Researcher: The target is a RidA family protein from the Bacteroidota/Chlorobiota group: MSKRINITTGSPWEDKVGYSRAVQVGNIIEVSGTTATDKEGNIVGVNDLYLQTKTIIETVKNVLEDMGSSLKHVVRTRIYTTDISRWEEIGKAHGEFFSTIKPATAMVEISRLVNPDMLVEIEFTAITE

The starting design is a 63-residue minibinder: QDDDSRIYLRPIYLDDGRYLIVTKEEKEDGTLVQTGVRLRLTSGSYMPFSNLEEALAAVERLR

Structure prediction before any mutation:
Amino acid sequence: MSKRINITTGSPWEDKVGYSRAVQVGNIIEVSGTTATDKEGNIVGVNDLYLQTKTIIETVKNVLEDMGSSLKHVVRTRIYTTDISRWEEIGKAHGEFFSTIKPATAMVEISRLVNPDMLVEIEFTAITE
Amino acid sequence: QDDDSRIYLRPIYLDDGRYLIVTKEEKEDGTLVQTGVRLRLTSGSYMPFSNLEEALAAVERLR
Repeated sequence: MSKRINITTGSPWEDKVGYSRAVQVGNIIEVSGTTATDKEGNIVGVNDLYLQTKTIIETVKNVLEDMGSSLKHVVRTRIYTTDISRWEEIGKAHGEFFSTIKPATAMVEISRLVNPDMLVEIEFTAITE
Repeated sequence: QDDDSRIYLRPIYLDDGRYLIVTKEEKEDGTLVQTGVRLRLTSGSYMPFSNLEEALAAVERLR
């Protein structure tokens, strides 16, 4: 009885690599790692970890709403950053959206993202009612 | 029962912050059939349409 719903963005990488913006099966929504990139591939918030984090969460908020969900259903965030020393900037933006929702969260440093101007990437899991 | 159908949502971004969401369902033979279109307004509200042509006409009326 569970349906599988994929959201795509039209990126050529989705077809080449084989991935989706998000996938829902039943009441579980998995949102692919998201960076602060606009629809044309430009980085939003160069050198600005707070703005990049905020942009990511706003993007994912829209993705979840388009799937009939919302940020309130987010149970997990996984945060990958190239500079963990600036965790407070990330935490500030994250807290502005999740202070009452309080998902299970991990934040770790990684060596690189695909573009050096990308300072953070976030994965999200949501569970609807 | 395993997943018998796949549904694809595809946003089409407009130049003013609105976007269309095209829904397609994959049939058993792999054919995609468009089953819906919605316009997402900047307010966060959605307007449904029967097809993309009607949605595009509405985009122009609501400019």

How does it sit?

Modeller: All structures and outcomes here are predictions, with no binding measurements behind them. The binder's first strand pairs with a target strand, making backbone hydrogen bonds to target Arg4, Asn6 and Thr8. Further across the binder's sheet, Tyr19, Ile21, Arg38, Arg40 and Tyr46 meet a target helix around Asp66.

Researcher: What do Ser5Ile and Arg6His do to the binder?

Modeller: The modelled interaction gets weaker. Originally, loop residue Ser5 grazes target Lys3 and Arg4, while Arg6 on the first strand rests against that arginine despite their shared charge. The mutant has no reliable placement, so contacts cannot explain the decline.

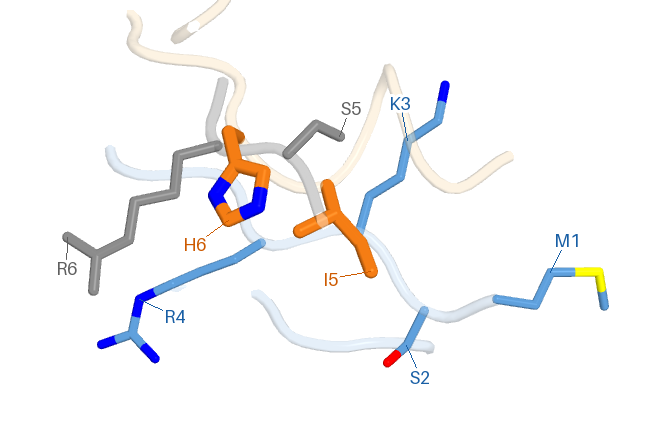
Ser5Ile and Arg6His overlaid on the earlier pose near target Lys3 and Arg4, with old side chains gray, new ones orange and target residues blue. Dashes in these pictures mark polar contacts in a single prediction; some don't hold up in repeat predictions, and the text doesn't count them.

Researcher: And Pro11Leu, on the first strand?

Modeller: It is far superior by the score and becomes the current lead. Proline only brushes target Ile7 and Thr8. Leucine packs against target Ile7 and Thr9 and forms a backbone hydrogen bond with target Thr8, which binder Arg10 now also bonds to. Proline lacks a backbone NH, so replacing it plausibly extends the strand pairing.

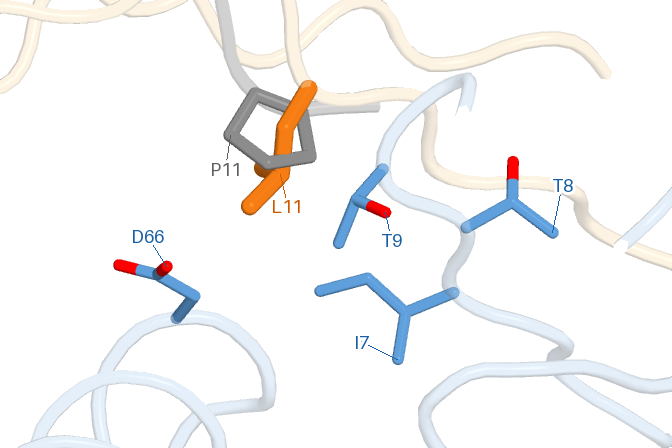
Pro11Leu beside target Ile7, Thr8 and Thr9.

Researcher: What about Gln1Asn with Tyr8Ser?

Modeller: The pair is predicted to be very harmful. Gln1, in the opening loop, hardly reaches the target, whereas Tyr8 on the first strand lies against target Asn6. Losing that ring is the likelier cause, but the substitutions come together and the mutant's position is uncertain.

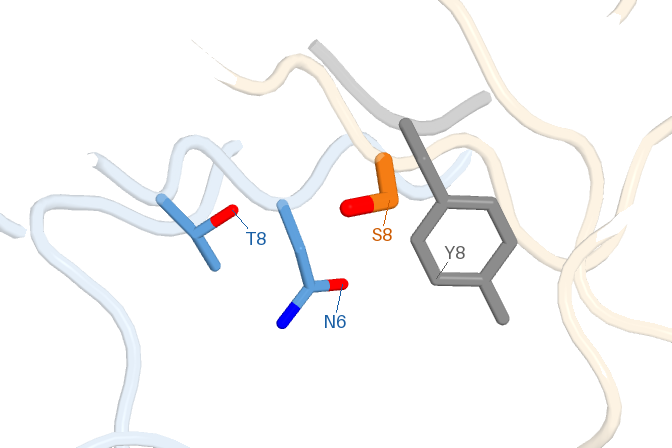
Tyr8Ser with target Asn6 and Thr8.

Researcher: Arg6Leu with Tyr13Asp?

Modeller: The modelled interaction gets much weaker. The mutant removes a positive charge near target Arg4 and a first-strand ring that skims target Thr9 and Lys39. Relieving repulsion sounds useful, yet no dependable pose emerges.

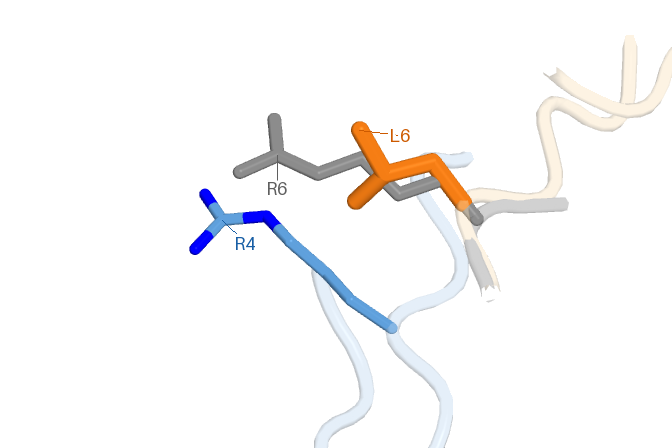
Arg6Leu next to target Arg4.

Researcher: Suppose Arg6Leu comes with Leu32Phe.

Modeller: That is far inferior by the score. Arg6 again gives up its charge beside target Arg4, and Leu32 on the third strand has no lasting target contact to lose. Neither mutant containing Leu6 docks convincingly, which casts suspicion on it without isolating it.

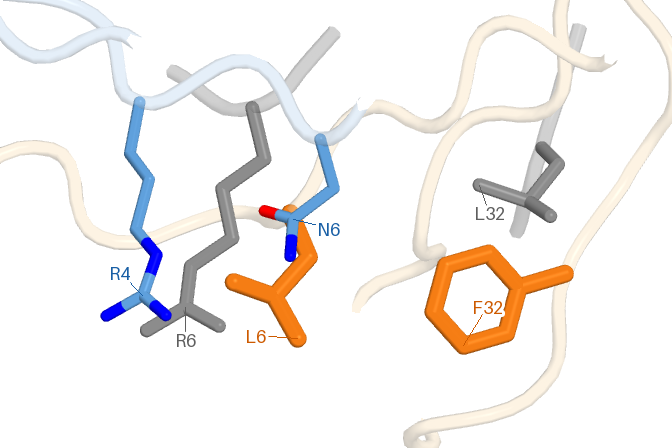
Arg6Leu and Leu32Phe, shown with target Arg4 and Asn6.

Researcher: How do Asp4Leu and Tyr13Gln fare?

Modeller: They are predicted to be strongly harmful. In the current lead, loop residue Asp4 only grazes target Met1, as Tyr13 does target Thr9 and Lys39. Such light contacts do not explain why the mutant lacks a credible pose.

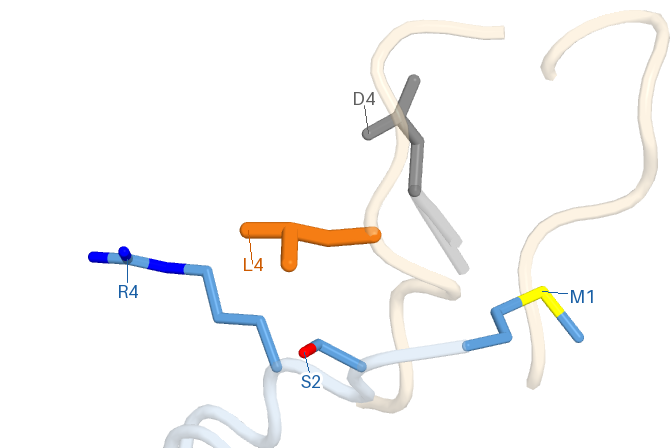
Asp4Leu near target Met1, Ser2 and Arg4.

Researcher: Arg6His together with Tyr8Trp?

Modeller: The modelled interaction gets stronger, and both join Leu11 in the current lead. His6 packs against target Arg4 and hydrogen-bonds to target Asn6, replacing a like-charge encounter. Trp8 keeps tyrosine's contact with target Asn6 and also covers target Thr8. Less repulsion and a broader ring may both contribute.

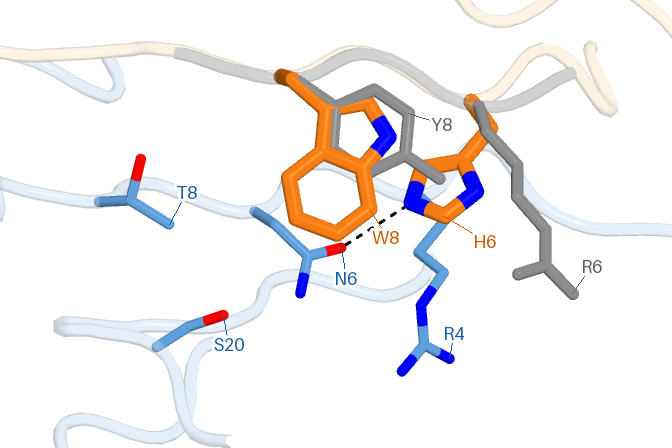
Arg6His and Tyr8Trp with target Arg4, Asn6 and Thr8.

Researcher: What happens with Trp8Asn?

Modeller: It is inferior by the score. Asparagine hydrogen-bonds to target Thr8 but gives up tryptophan's packing across target Asn6 and Thr8. Covering this surface appears to be worth more than the polar bond.

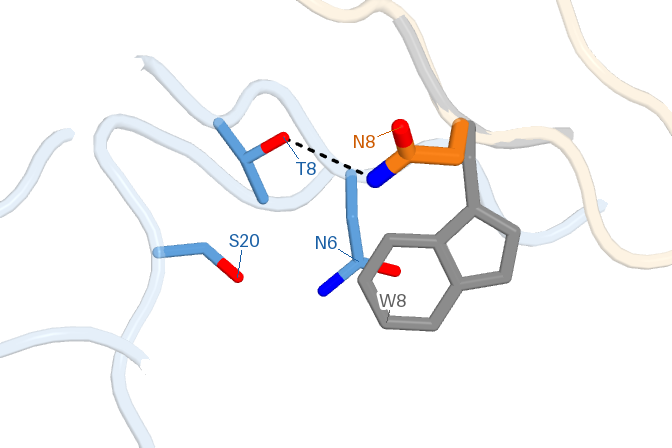
Trp8Asn beside target Asn6, Thr8 and Ser20.

Researcher: And Ile7His, on the binder's first strand?

Modeller: This is predicted to be harmless but no real gain, so the current lead keeps isoleucine. Side-chain packing moves from target Ile5 to Lys3, while backbone bonds to target Arg4 and Asn6 persist. The backbone probably does the main work here.

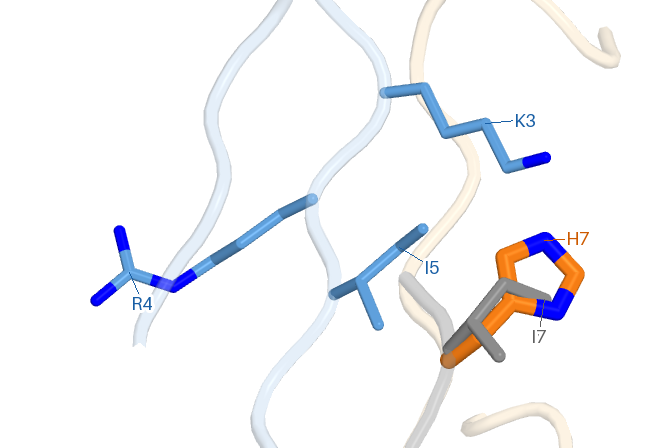
Ile7His with target Lys3, Arg4 and Ile5.

Researcher: Leu11Met plus Arg38Lys?

Modeller: The modelled interaction becomes far weaker. Methionine preserves leucine's contacts, and binder Leu9 gains a hydrogen bond to target Thr8. On the third strand, however, lysine loses arginine's bond to the backbone of target Asp66. That suggests positive charge alone is insufficient, although methionine may share the blame.

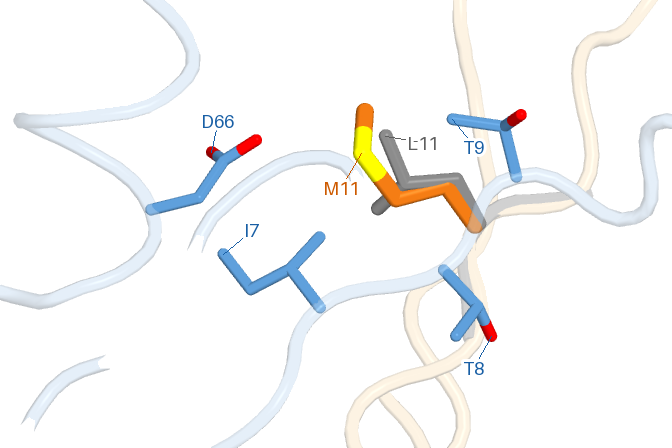
Leu11Met near target Ile7, Thr8, Thr9 and Asp66.

Researcher: What of Asp2Gln and Arg40Tyr?

Modeller: By the score, the mutant is greatly inferior. Loop residue Asp2 scarcely meets target Met1, but third-strand Arg40 hydrogen-bonds to target Asn62 and forms salt bridges with target Glu65 and Asp66. Neutral tyrosine cannot supply those bridges, perhaps explaining why the mutant cannot be placed reliably.

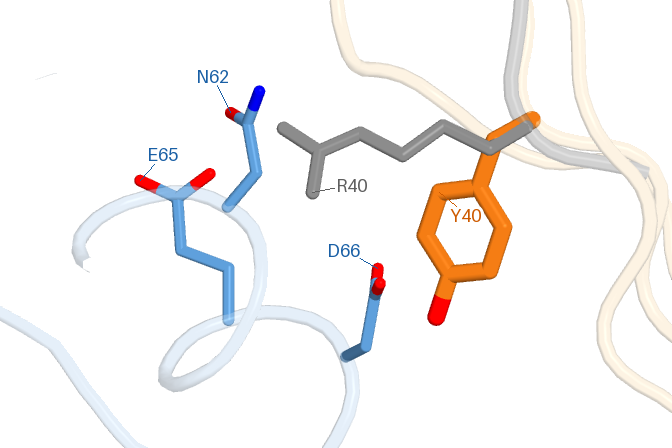
Arg40Tyr overlaid on the earlier pose, with target Asn62, Glu65 and Asp66.

Researcher: Tyr19His with Arg40Gly?

Modeller: Together they are predicted to be harmful. His19, on the second strand, retains tyrosine's hydrogen bond and packing with target Asp66. Glycine loses all of Arg40's helix contacts, which likely outweighs new contacts from binder Leu9 to target Thr8 and binder Leu11 to target Asp66.

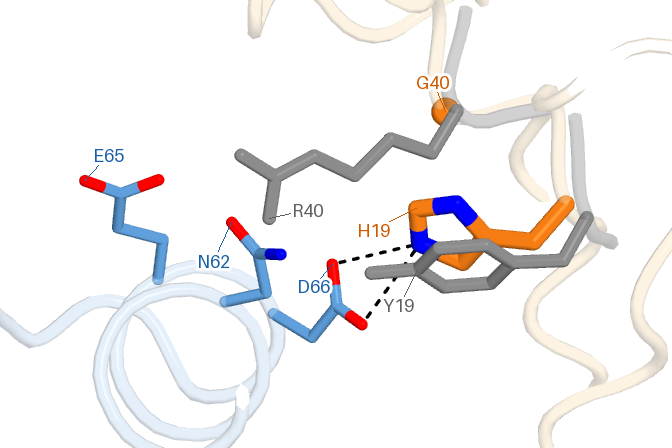
Tyr19His and Arg40Gly beside target Asn62, Glu65 and Asp66.

Researcher: And Tyr19Phe alone?

Modeller: The modelled interaction weakens sharply. The ring still rests on target Asp66 but, without its hydroxyl, cannot hydrogen-bond to it. Binder Ile21 and Arg38 also lose contacts with that aspartate, and binder Tyr13 with target Lys39. A hydrogen-bond donor here seems to help organize the surrounding interface.

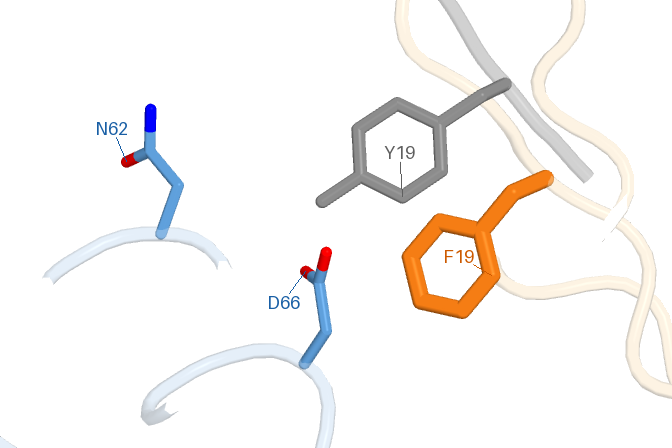
Tyr19Phe with target Asn62 and Asp66.

Researcher: How about Ile7Phe and Leu11Phe?

Modeller: They are inferior by the score. Backbone pairing survives, but Phe7 trades target Ile5 for Lys3, and Phe11 trades target Thr9 for Asp66. Binder Arg10 and Tyr13 lose packing around target Thr9, though Tyr13 gains a hydrogen bond to target Asp66. The bulkier rings may unsettle their neighbours.

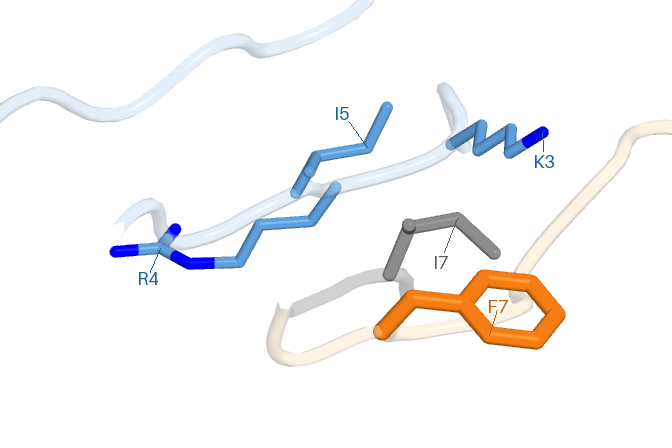
Ile7Phe near target Lys3, Arg4 and Ile5.

Researcher: What if Trp8Tyr and Leu11Pro restore those starting residues?

Modeller: The prediction is that they are very harmful, with no trustworthy pose. They remove the indole covering target Asn6 and Thr8 and the leucine that packs and pairs along the target strand. This agrees with the earlier gain from replacing proline.

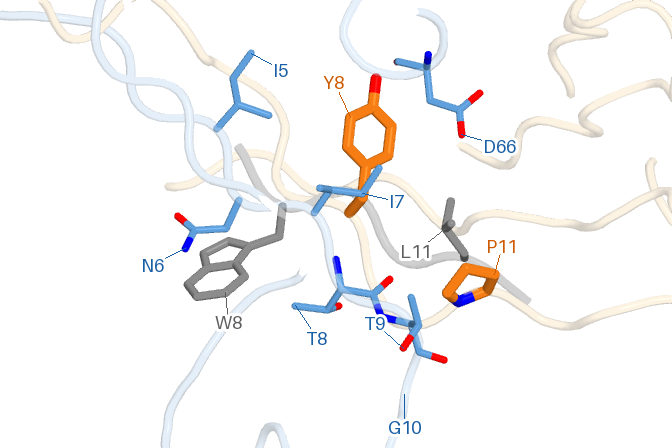
Trp8Tyr and Leu11Pro overlaid on the earlier pose, along target Ile5 through Gly10.

Researcher: Arg10His with Arg40Leu?

Modeller: A much weaker modelled interaction results. First-strand His10 keeps the bond to target Thr8 and contact with Thr9, but loses packing on target Thr8 and Gly10. Leu40 merely brushes target Asp66, and binder Ile21, Arg38 and Tyr46 shed helix contacts. Losing Arg40's polar network is the likelier cause.

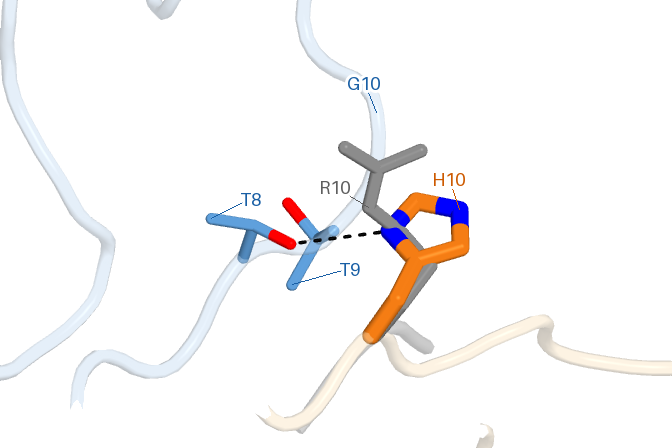
Arg10His beside target Thr8, Thr9 and Gly10.

Researcher: Trp8Leu and Tyr13Leu?

Modeller: This mutant is far inferior by the score. Leucines replace the rings lying on target Asn6 and Thr8 and on target Thr9 and Lys39. They may cover too little surface, but the placement is too uncertain to tell.

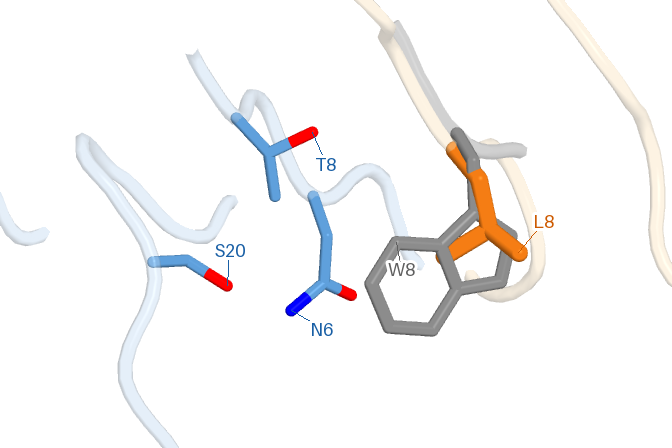
Trp8Leu overlaid on the earlier pose, with target Asn6, Thr8 and Ser20.

Researcher: What does Tyr13Asp do by itself?

Modeller: The modelled interaction is essentially unchanged, and the current lead stays. Aspartate loses packing on target Thr9 but still touches target Lys39, which gains a possibly compensating salt bridge with binder Asp15. This points further toward Arg6Leu as the problem in their earlier pairing, though the background differs.

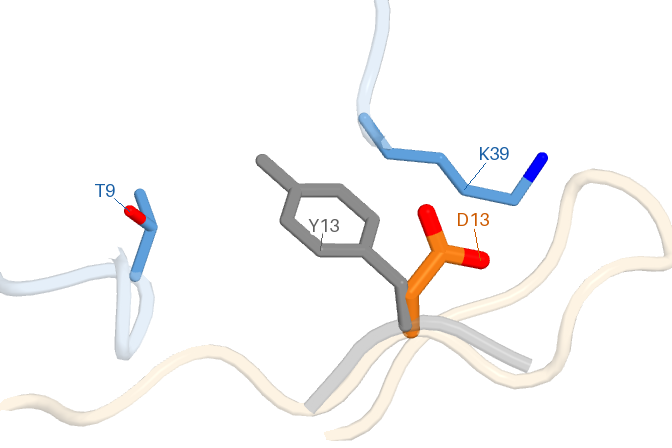
Tyr13Asp near target Thr9 and Lys39.

Researcher: And Tyr19His with Thr35Leu?

Modeller: The pair is predicted to be helpful and is carried forward. Like tyrosine, His19 packs against and hydrogen-bonds to target Asp66. Third-strand position 35 makes no lasting target contact before or after, and binder Arg10 loses packing on target Thr8 and Thr9. The contacts do not explain the gain, and neither substitution can take sole credit.

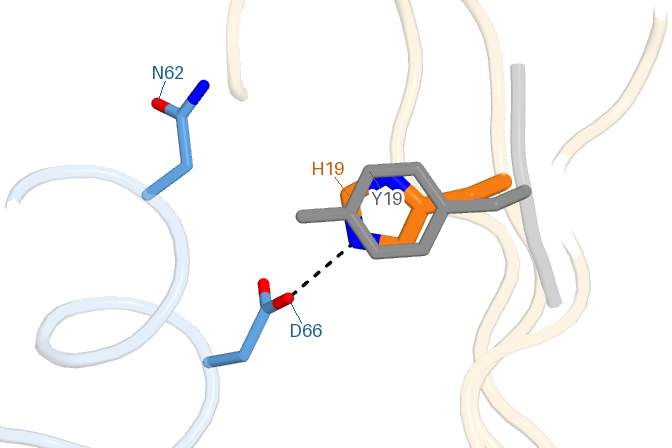
Tyr19His beside target Asn62 and Asp66.

Researcher: Which design comes out best overall?

Modeller: That one, combining Arg6His, Tyr8Trp, Pro11Leu, Tyr19His and Thr35Leu. It is far superior to the start by the score, and its interface is predicted with confidence.

Its sequence is: QDDDSHIWLRLIYLDDGRHLIVTKEEKEDGTLVQLGVRLRLTSGSYMPFSNLEEALAAVERLR

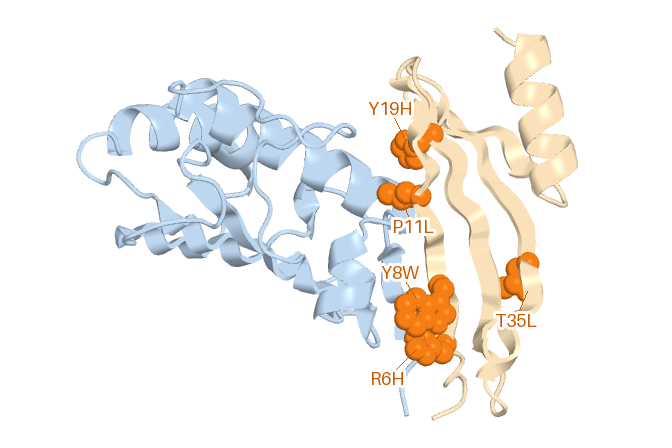
The whole final complex, with the target pale blue, the binder pale orange and side chains that differ from the start as orange spheres.

Researcher: So what does this target want from a binder?

Modeller: The predictions favor continuous backbone pairing from binder positions 7, 9 and 11 to the target strand between Arg4 and Thr8, with leucines at 9 and 11 against its hydrophobic side chains. They favor a broad tryptophan at 8, accompanied by histidine at 6. Binder position 7 also tolerates histidine, and 13 tolerates aspartate.

At the acidic helix around target Asp66, they favor a ring that can donate a hydrogen bond at binder position 19, either tyrosine or histidine. Arginines at 38 and 40 also appear preferred, though that evidence comes from paired substitutions. Binder Ile21 and Tyr46 complete this patch but, like Leu9, are never varied. The predictions argue against proline at 11, phenylalanine at 19, small side chains at 8 and, less directly, leucine at 6 or replacing either helix-facing arginine.